# Tuning a nanobody against a PepSY domain-containing protein

Our starting design is a 114-residue nanobody set against a helix and neighboring strands of a PepSY domain-containing protein from Stappiaceae.

The target: MTHSKTCRSVQTGLLASSILIGTGAVAIAQIQTGDTVGTSVSQIAHKLETSGYDIREIEVKNNRIEVDVLLDGTKLEIKVDPRSGEVIRVEID

The starting nanobody: QVQLVESGGGLVQAGGSLRLSCAASGSIFSISFMGWYRQAPGKQRELVAAILSGGRILYADSVKGRFTLSRDNAKNTVYLQMNSLKPEDTAVYYCNVLSGTDYWGQGTQVTVSS

Computed backbone of the complex, before any changes:
């Protein structure tokens, strides 16, 4: 006597991530334009360090904070609006 | 709550040296950032030097080779050794510590006469 094998499909809220995991890749969250990182140099530095960036230089300008970083050997410049704490731009050096 | 005690500012002739201290005390859980800023009259506050939680030390280009930042972890104290001082180093120097939130010293005046 064979009853039908009903496999309950349990979908996580992140179907796209499940598909990517099938390739063996691990998604690493990176800082992007619009992300909130902080309104002070210290908070921005802490957020970037804990996100895996190696900070090389910080410059404070009139209307932005510019951070030169390394991520996996790639040099990037992250520009932050200190009033909102949001990333304005991420540029490859 | 964290209290910062700054010391070591003053008047010095060009070419001289000063050593600033900033001692953090109180309810210190962890320190993610310790550093010094300065603000000259009519200018924006600028970062001078900082120690990041990973131990990297950052310097402004204008002070590299002249200023040395160090930390005594047992005392939660950061020191700024300022050598070869120039009149353009004249400013109020502010200590900053990040421990959950930002804490600031009241500032110490450094004046370099020609």
């Amino acid at each position: 006597m064979t009853h039908s094998k009903t496999c309950r499909s349990v979908q996580t809220g992140l179907l796209a991530s499940s598909i990517l995991i099938g390739t063996g890749a691990v998604a690493i969250a990176q800082i992007q334009t619009g992300d909130t990182v902080g309104t002070s140099v210290s908070q921005i530095a802490h957020k970037l360090e804990t996100s895996g960036y190696d900070i090389r230089e910080i410059e404070v300008k009139n209307n932005r904070i510019e951070v030169d970083v390394l991520l996996d050997g790639t040099k990037l410049e992250i520009k932050v609006d200190p009033r909102s704490g949001e990333v304005i731009r991420v540029e490859i050096d | 709550q964290v209290q910062l005690v700054e010391s070591g500012g003053g008047l010095v002739q060009a070419g001289g040296s000063l050593r600033l201290s900033c001692a953090a005390s109180g309810s210190i859980f962890s320190i993610s950032f310790m550093g010094w800023y300065r603000q000259a009259p009519g200018k924006q506050r600028e970062l001078v030097a900082a120690i990041l939680s990973g131990g990297r030390i950052l310097y402004a280009d204008s002070v590299k080779g002249r200023f040395t930042l160090s930390r005594d972890n047992a005392k939660n104290t950061v020191y700024l050794q300022m050598n070869s001082l120039k009149p353009e180093d004249t400013a109020v120097y502010y200590c900053n510590v990040l421990s959950g939130t930002d804490y600031w010293g009241q500032g110490t005046q450094v004046t370099v006469s020609s």

Residues are numbered sequentially along each chain, not by an antibody scheme. The nanobody's CDR1 and CDR3 loops meet the target from S40 to H46, at the start of the helix. CDR2 reaches E49, farther along it, and the strand from D54 to I58.

All structures and outcomes here are computational predictions, not measurements. Each mutant is built from and compared with the best design so far, which we call the working design.

## 1. S32W

The nanobody's S32, in CDR1, rests against the target's H46. How would binding shift with S32W?

It would probably weaken sharply. The model finds no reliable way to seat the mutant, perhaps because tryptophan is too bulky to fit beside the helix.

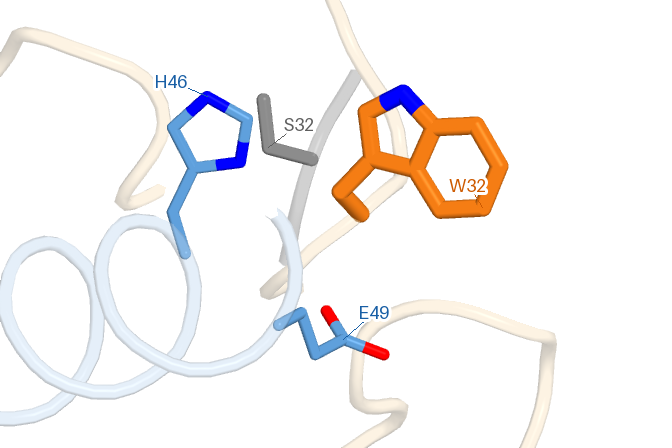
S32W laid onto the working design's pose near the target's H46 and E49, with the old side chain gray, the new one orange and target residues blue. Only one of the repeated predictions is pictured each time, with dashes for its possible hydrogen bonds; some don't hold up in repeat predictions, and the text doesn't count them.

## 2. G54S

In CDR2, G54 hydrogen-bonds to the target's E49 through its backbone. If G54S were the only difference, would binding stay the same?

No, it is predicted to increase. Serine keeps the backbone bond and adds one from its hydroxyl, a natural partner for E49's carboxylate. G54S joins the working design.

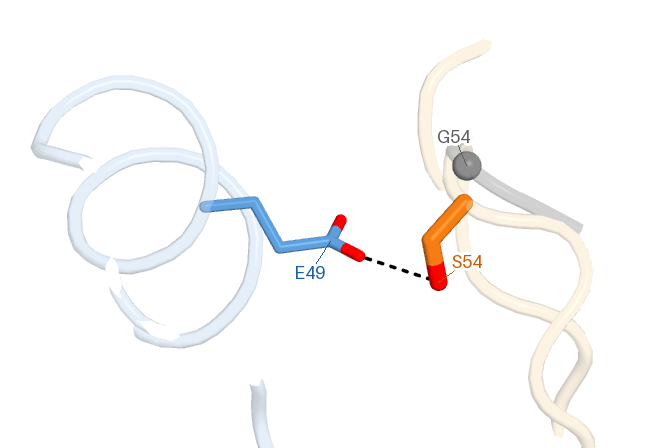
G54S beside the target's E49.

## 3. L52Y

CDR2's L52 lies against the target's E49 and I55, between helix and strand. Is binding lower or higher after L52Y?

Much lower, the prediction says, with no trustworthy pose. A rigid aromatic ring may not fit the space that leucine fills.

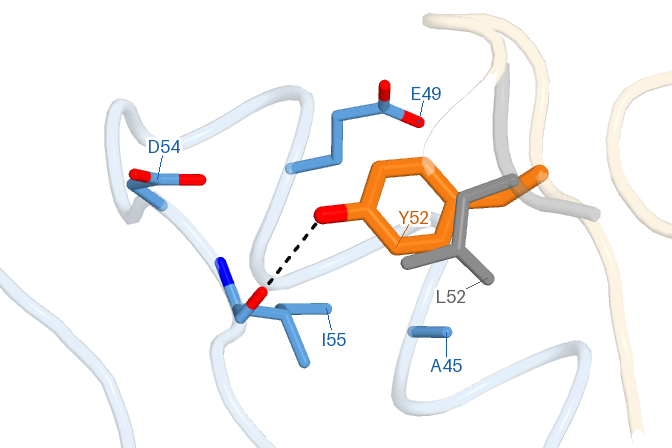
L52Y with the target's A45, E49, D54 and I55.

## 4. L52E

What would happen if the same leucine, still touching the target's E49 and I55, took on L52E?

Binding would likely fall steeply, and the complex becomes uncertain. Glutamate is close to leucine in size, but would put a negative charge beside acidic E49 and nonpolar I55.

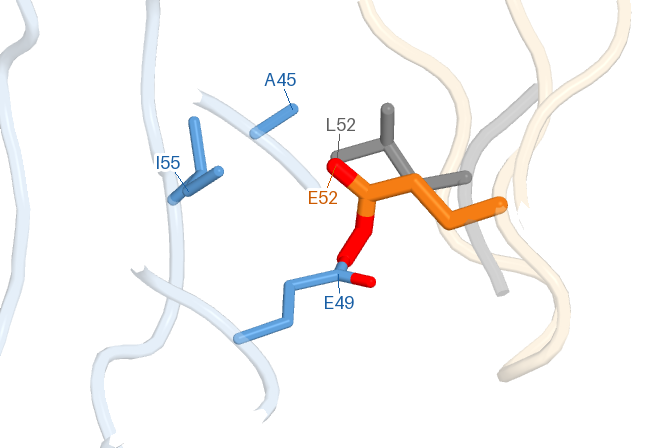
L52E with the target's A45, E49 and I55.

## 5. S32Y and L52P

The nanobody's S32 touches the target's H46, while L52 touches E49 and I55. Would binding hold steady with S32Y and L52P together?

No, it is expected to drop a long way, and no convincing pose emerges. Tyrosine could crowd the helix, or proline could distort CDR2. We can't separate the two.

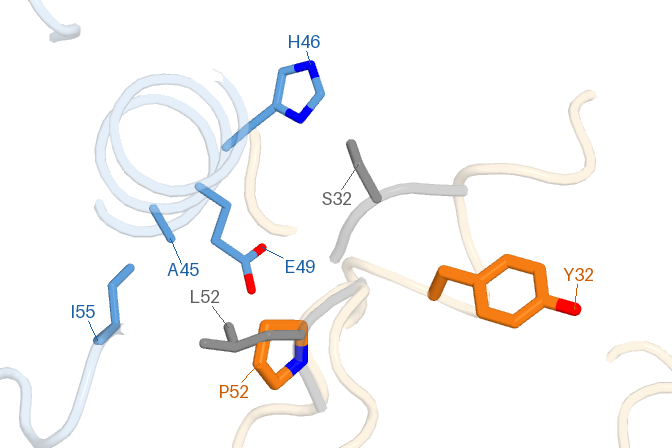
S32Y and L52P laid onto the working design's pose near the target's A45, H46, E49 and I55.

## 6. L58V and L98K

CDR2's L58 contacts the target's I58, and CDR3's L98 covers the target's S42, Q43 and H46. Do L58V and L98K lower or raise binding?

They lower predicted binding greatly, leaving the placement in doubt. Valine may fall short of the strand, or lysine's charge may be costly to bury against the helix.

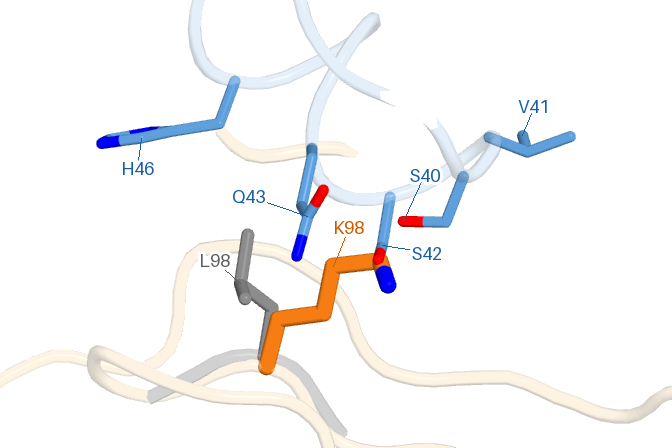
L98K laid onto the working design's pose near the target's S40, V41, S42, Q43 and H46.

## 7. D102Q

D102, in CDR3, hydrogen-bonds to the target's S40, S42 and Q43. How would binding respond to D102Q?

It would probably become far weaker, as the model cannot place this mutant with confidence. Aspartate's short, charged side chain suits the start of a helix, and longer, neutral glutamine likely cannot stand in.

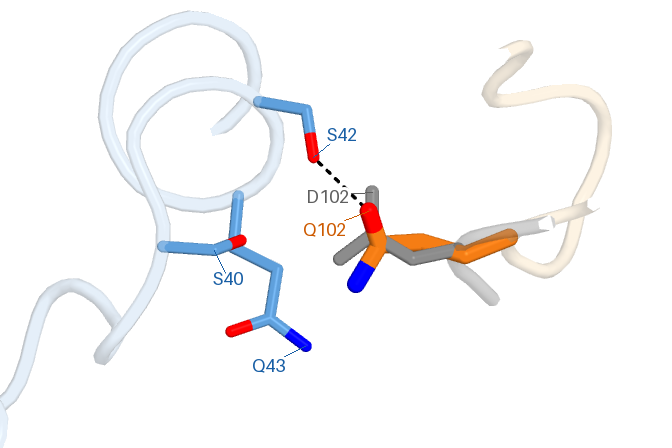
D102Q with the target's S40, S42 and Q43.

## 8. L58I

The nanobody's L58 sits against the target's I58. With L58I alone, would binding remain the same?

Yes, essentially, according to the model. Isoleucine keeps the contact, as suits a similarly sized nonpolar residue. The working design is unchanged.

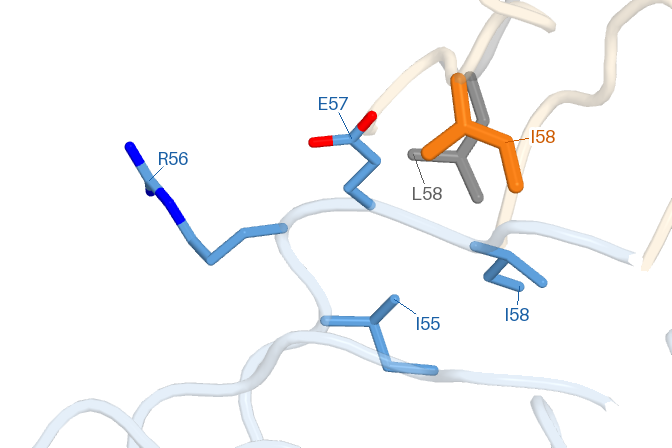
The nanobody's L58I beside the target's I55, R56, E57 and I58.

## 9. L58I and L98F

The nanobody's L58 meets the target's I58, and L98 meets S42, Q43 and H46. Is binding lower or higher when L58I is paired with L98F?

Higher, by prediction, and both mutations are carried forward. Each new side chain keeps its predecessor's partners. Since L58I alone changed little, L98F probably supplies the gain, its flat ring perhaps covering the helix better.

Elsewhere, the nanobody's S32 trades packing for a hydrogen bond with the target's H46, and framework residue L47 reaches the target's V41. The target's E49 loses contact with L52 and with S54's hydroxyl.

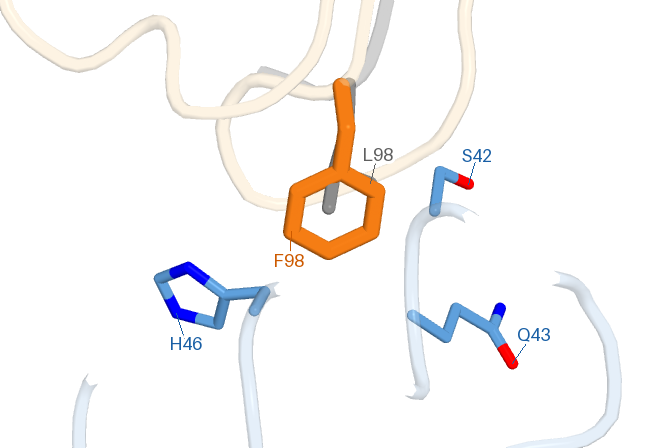
L98F with the target's S42, Q43 and H46.

## 10. L52T and I58P

In CDR2, L52 now rests on the target's I55, and I58 on the target's own I58. How would L52T with I58P shift binding?

It would likely weaken drastically, with no dependable pose. Threonine offers less nonpolar surface and proline constrains the backbone, so either could be responsible.

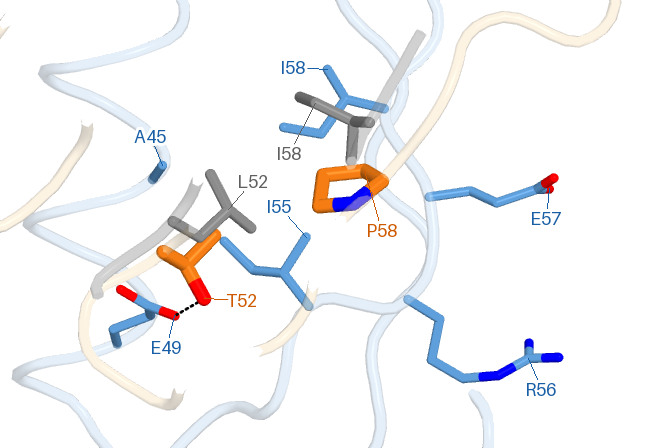
The nanobody's L52T and I58P with the target's A45, E49, I55, R56, E57 and I58.

## 11. L52Y

With the nanobody's L52 contacting the target's I55 but no longer E49, would L52Y leave binding unchanged?

No, a large decrease is predicted, and again the pose is unresolved. The changes elsewhere apparently make no room for tyrosine.

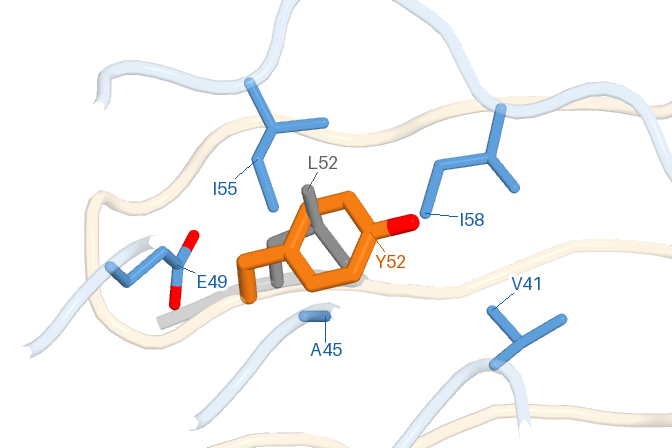
L52Y with the target's V41, A45, E49, I55 and I58.

## 12. N96S

N96, in CDR3, only grazes the target's S42. Is binding lower or higher after N96S?

Neither: it is modelled as about the same. Serine makes no lasting contact, but there was little to lose. The working design keeps N96.

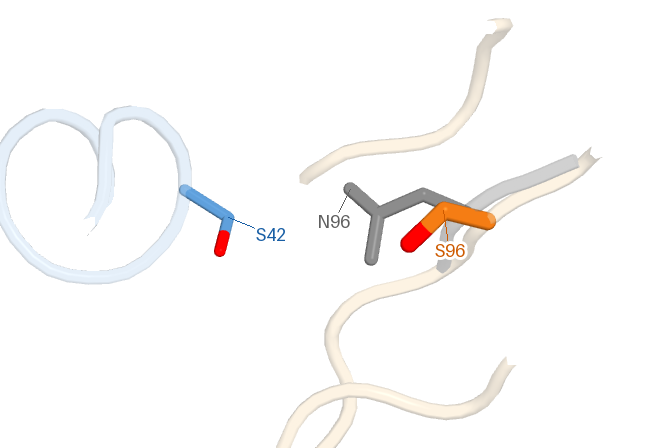
N96S near the target's S42.

## 13. F33N

CDR1's F33 presses against the target's V41, S42 and A45. What would F33N do to binding?

It would probably weaken it severely, and no credible pose is found. Small, polar asparagine is likely a poor substitute for a ring covering this mostly nonpolar patch.

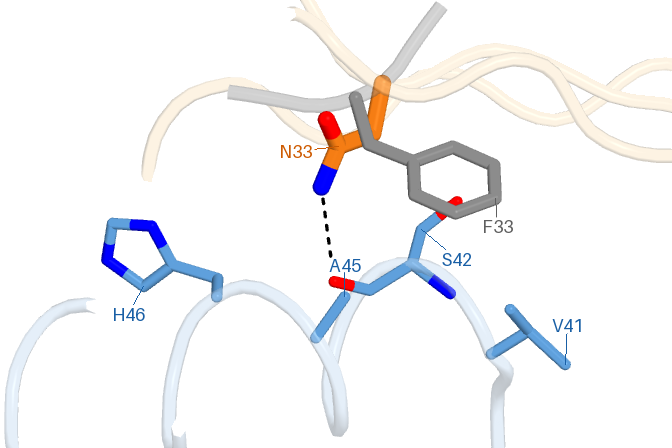
F33N with the target's V41, S42, A45 and H46.

## 14. S53L

CDR2's S53 hydrogen-bonds to the target's E49. If S53L were the only change, would binding stay put?

No, it is expected to rise. Leucine packs against E49 while bonding to it through the backbone, and the neighboring S54 regains its hydroxyl bond to E49. The gain may come from covering the glutamate's nonpolar stem while its tip stays hydrogen-bonded. S53L enters the working design.

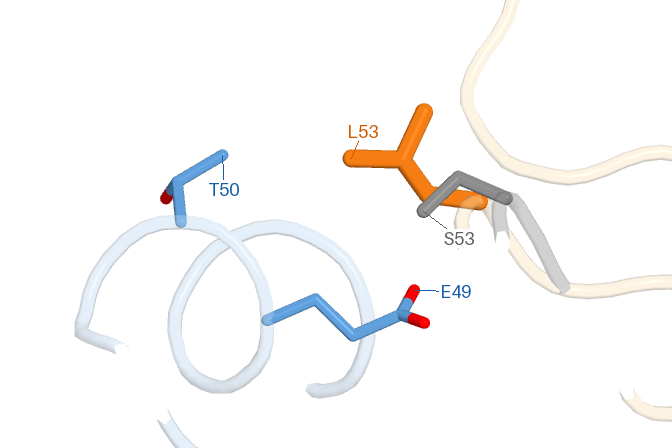
S53L with the target's E49 and T50.

## 15. M34R

M34, in CDR1, has no consistent contact with the target. Does M34R lower or raise binding?

Neither, as far as the model can tell. Arginine doesn't engage the target either, which probably explains the indifference. M34 stays.

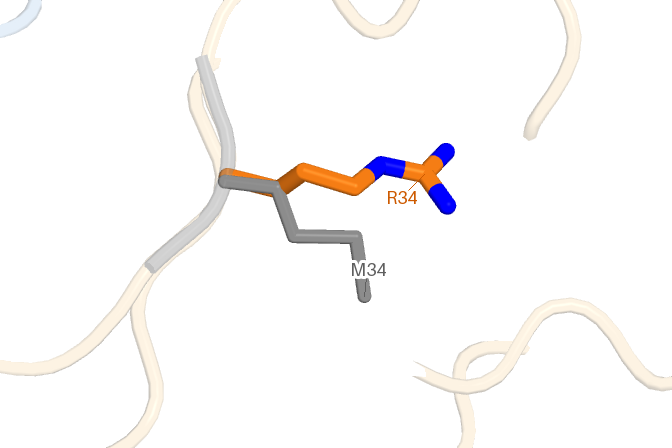
M34R, with no target residue close enough to draw.

## 16. L53K and S54N

The nanobody's L53 and S54 both hydrogen-bond to the target's E49, and L53 also packs against it. How would binding shift with L53K and S54N?

It would likely weaken. Lysine keeps the backbone bond but loses the packing and forms no salt bridge. Asparagine leaves E49 to bond with the target's D54 and the backbone of I55. The nanobody's D61 also escapes a like-charge encounter with the target's E57. The looser hold on E49 may outweigh those gains, though neither mutation can be singled out.

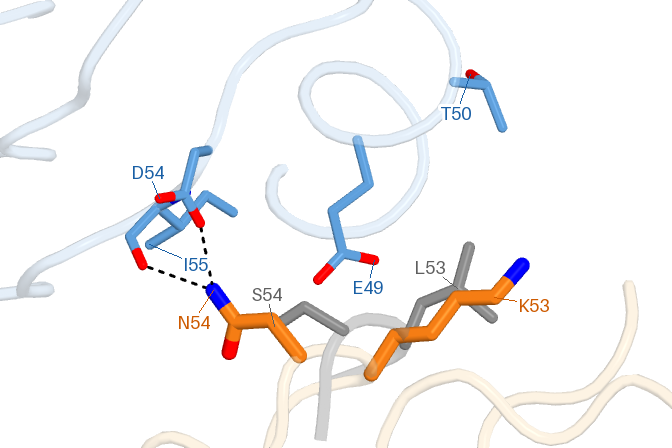
L53K and S54N with the target's E49, T50, D54 and I55.

## The best design

Mutant 14 is the best overall, carrying S53L, G54S, L58I and L98F. It is predicted to bind far better than the starting design, with a confidently modelled interface.

Its sequence: QVQLVESGGGLVQAGGSLRLSCAASGSIFSISFMGWYRQAPGKQRELVAAILLSGRIIYADSVKGRFTLSRDNAKNTVYLQMNSLKPEDTAVYYCNVFSGTDYWGQGTQVTVSS

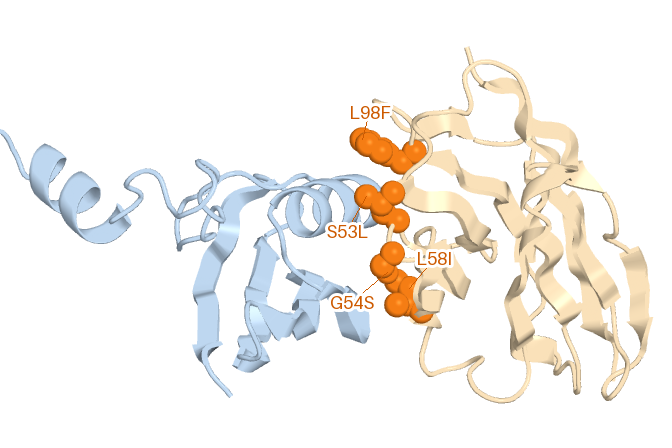
The final complex, with the target pale blue, the nanobody pale orange and side chains that differ from the start as orange spheres.

## What this target wants

Along the helix, the predictions favor aromatic rings at nanobody positions 33 and 98: F33 over the target's V41, S42 and A45, and F98 over S42, Q43 and H46. They also favor aspartate at 102, bonding to the target's S40 and S42, and a small residue at 32 beside the target's H46.

In CDR2, they favor leucine at 52 against the target's I55, with leucine at 53 and serine at 54 holding the target's E49. Either leucine or isoleucine suits position 58. The nanobody's R56 and K64 form modelled salt bridges with the target's D54 and E57, respectively, though neither was varied.

The predictions argue against tryptophan at nanobody position 32, asparagine at 33, tyrosine or glutamate at 52, and glutamine at 102. Prolines in CDR2 and lysine at 53 or 98 are suspect too, but appeared only alongside other mutations. The changes at 34 and 96, which have little or no target contact, made no appreciable predicted difference.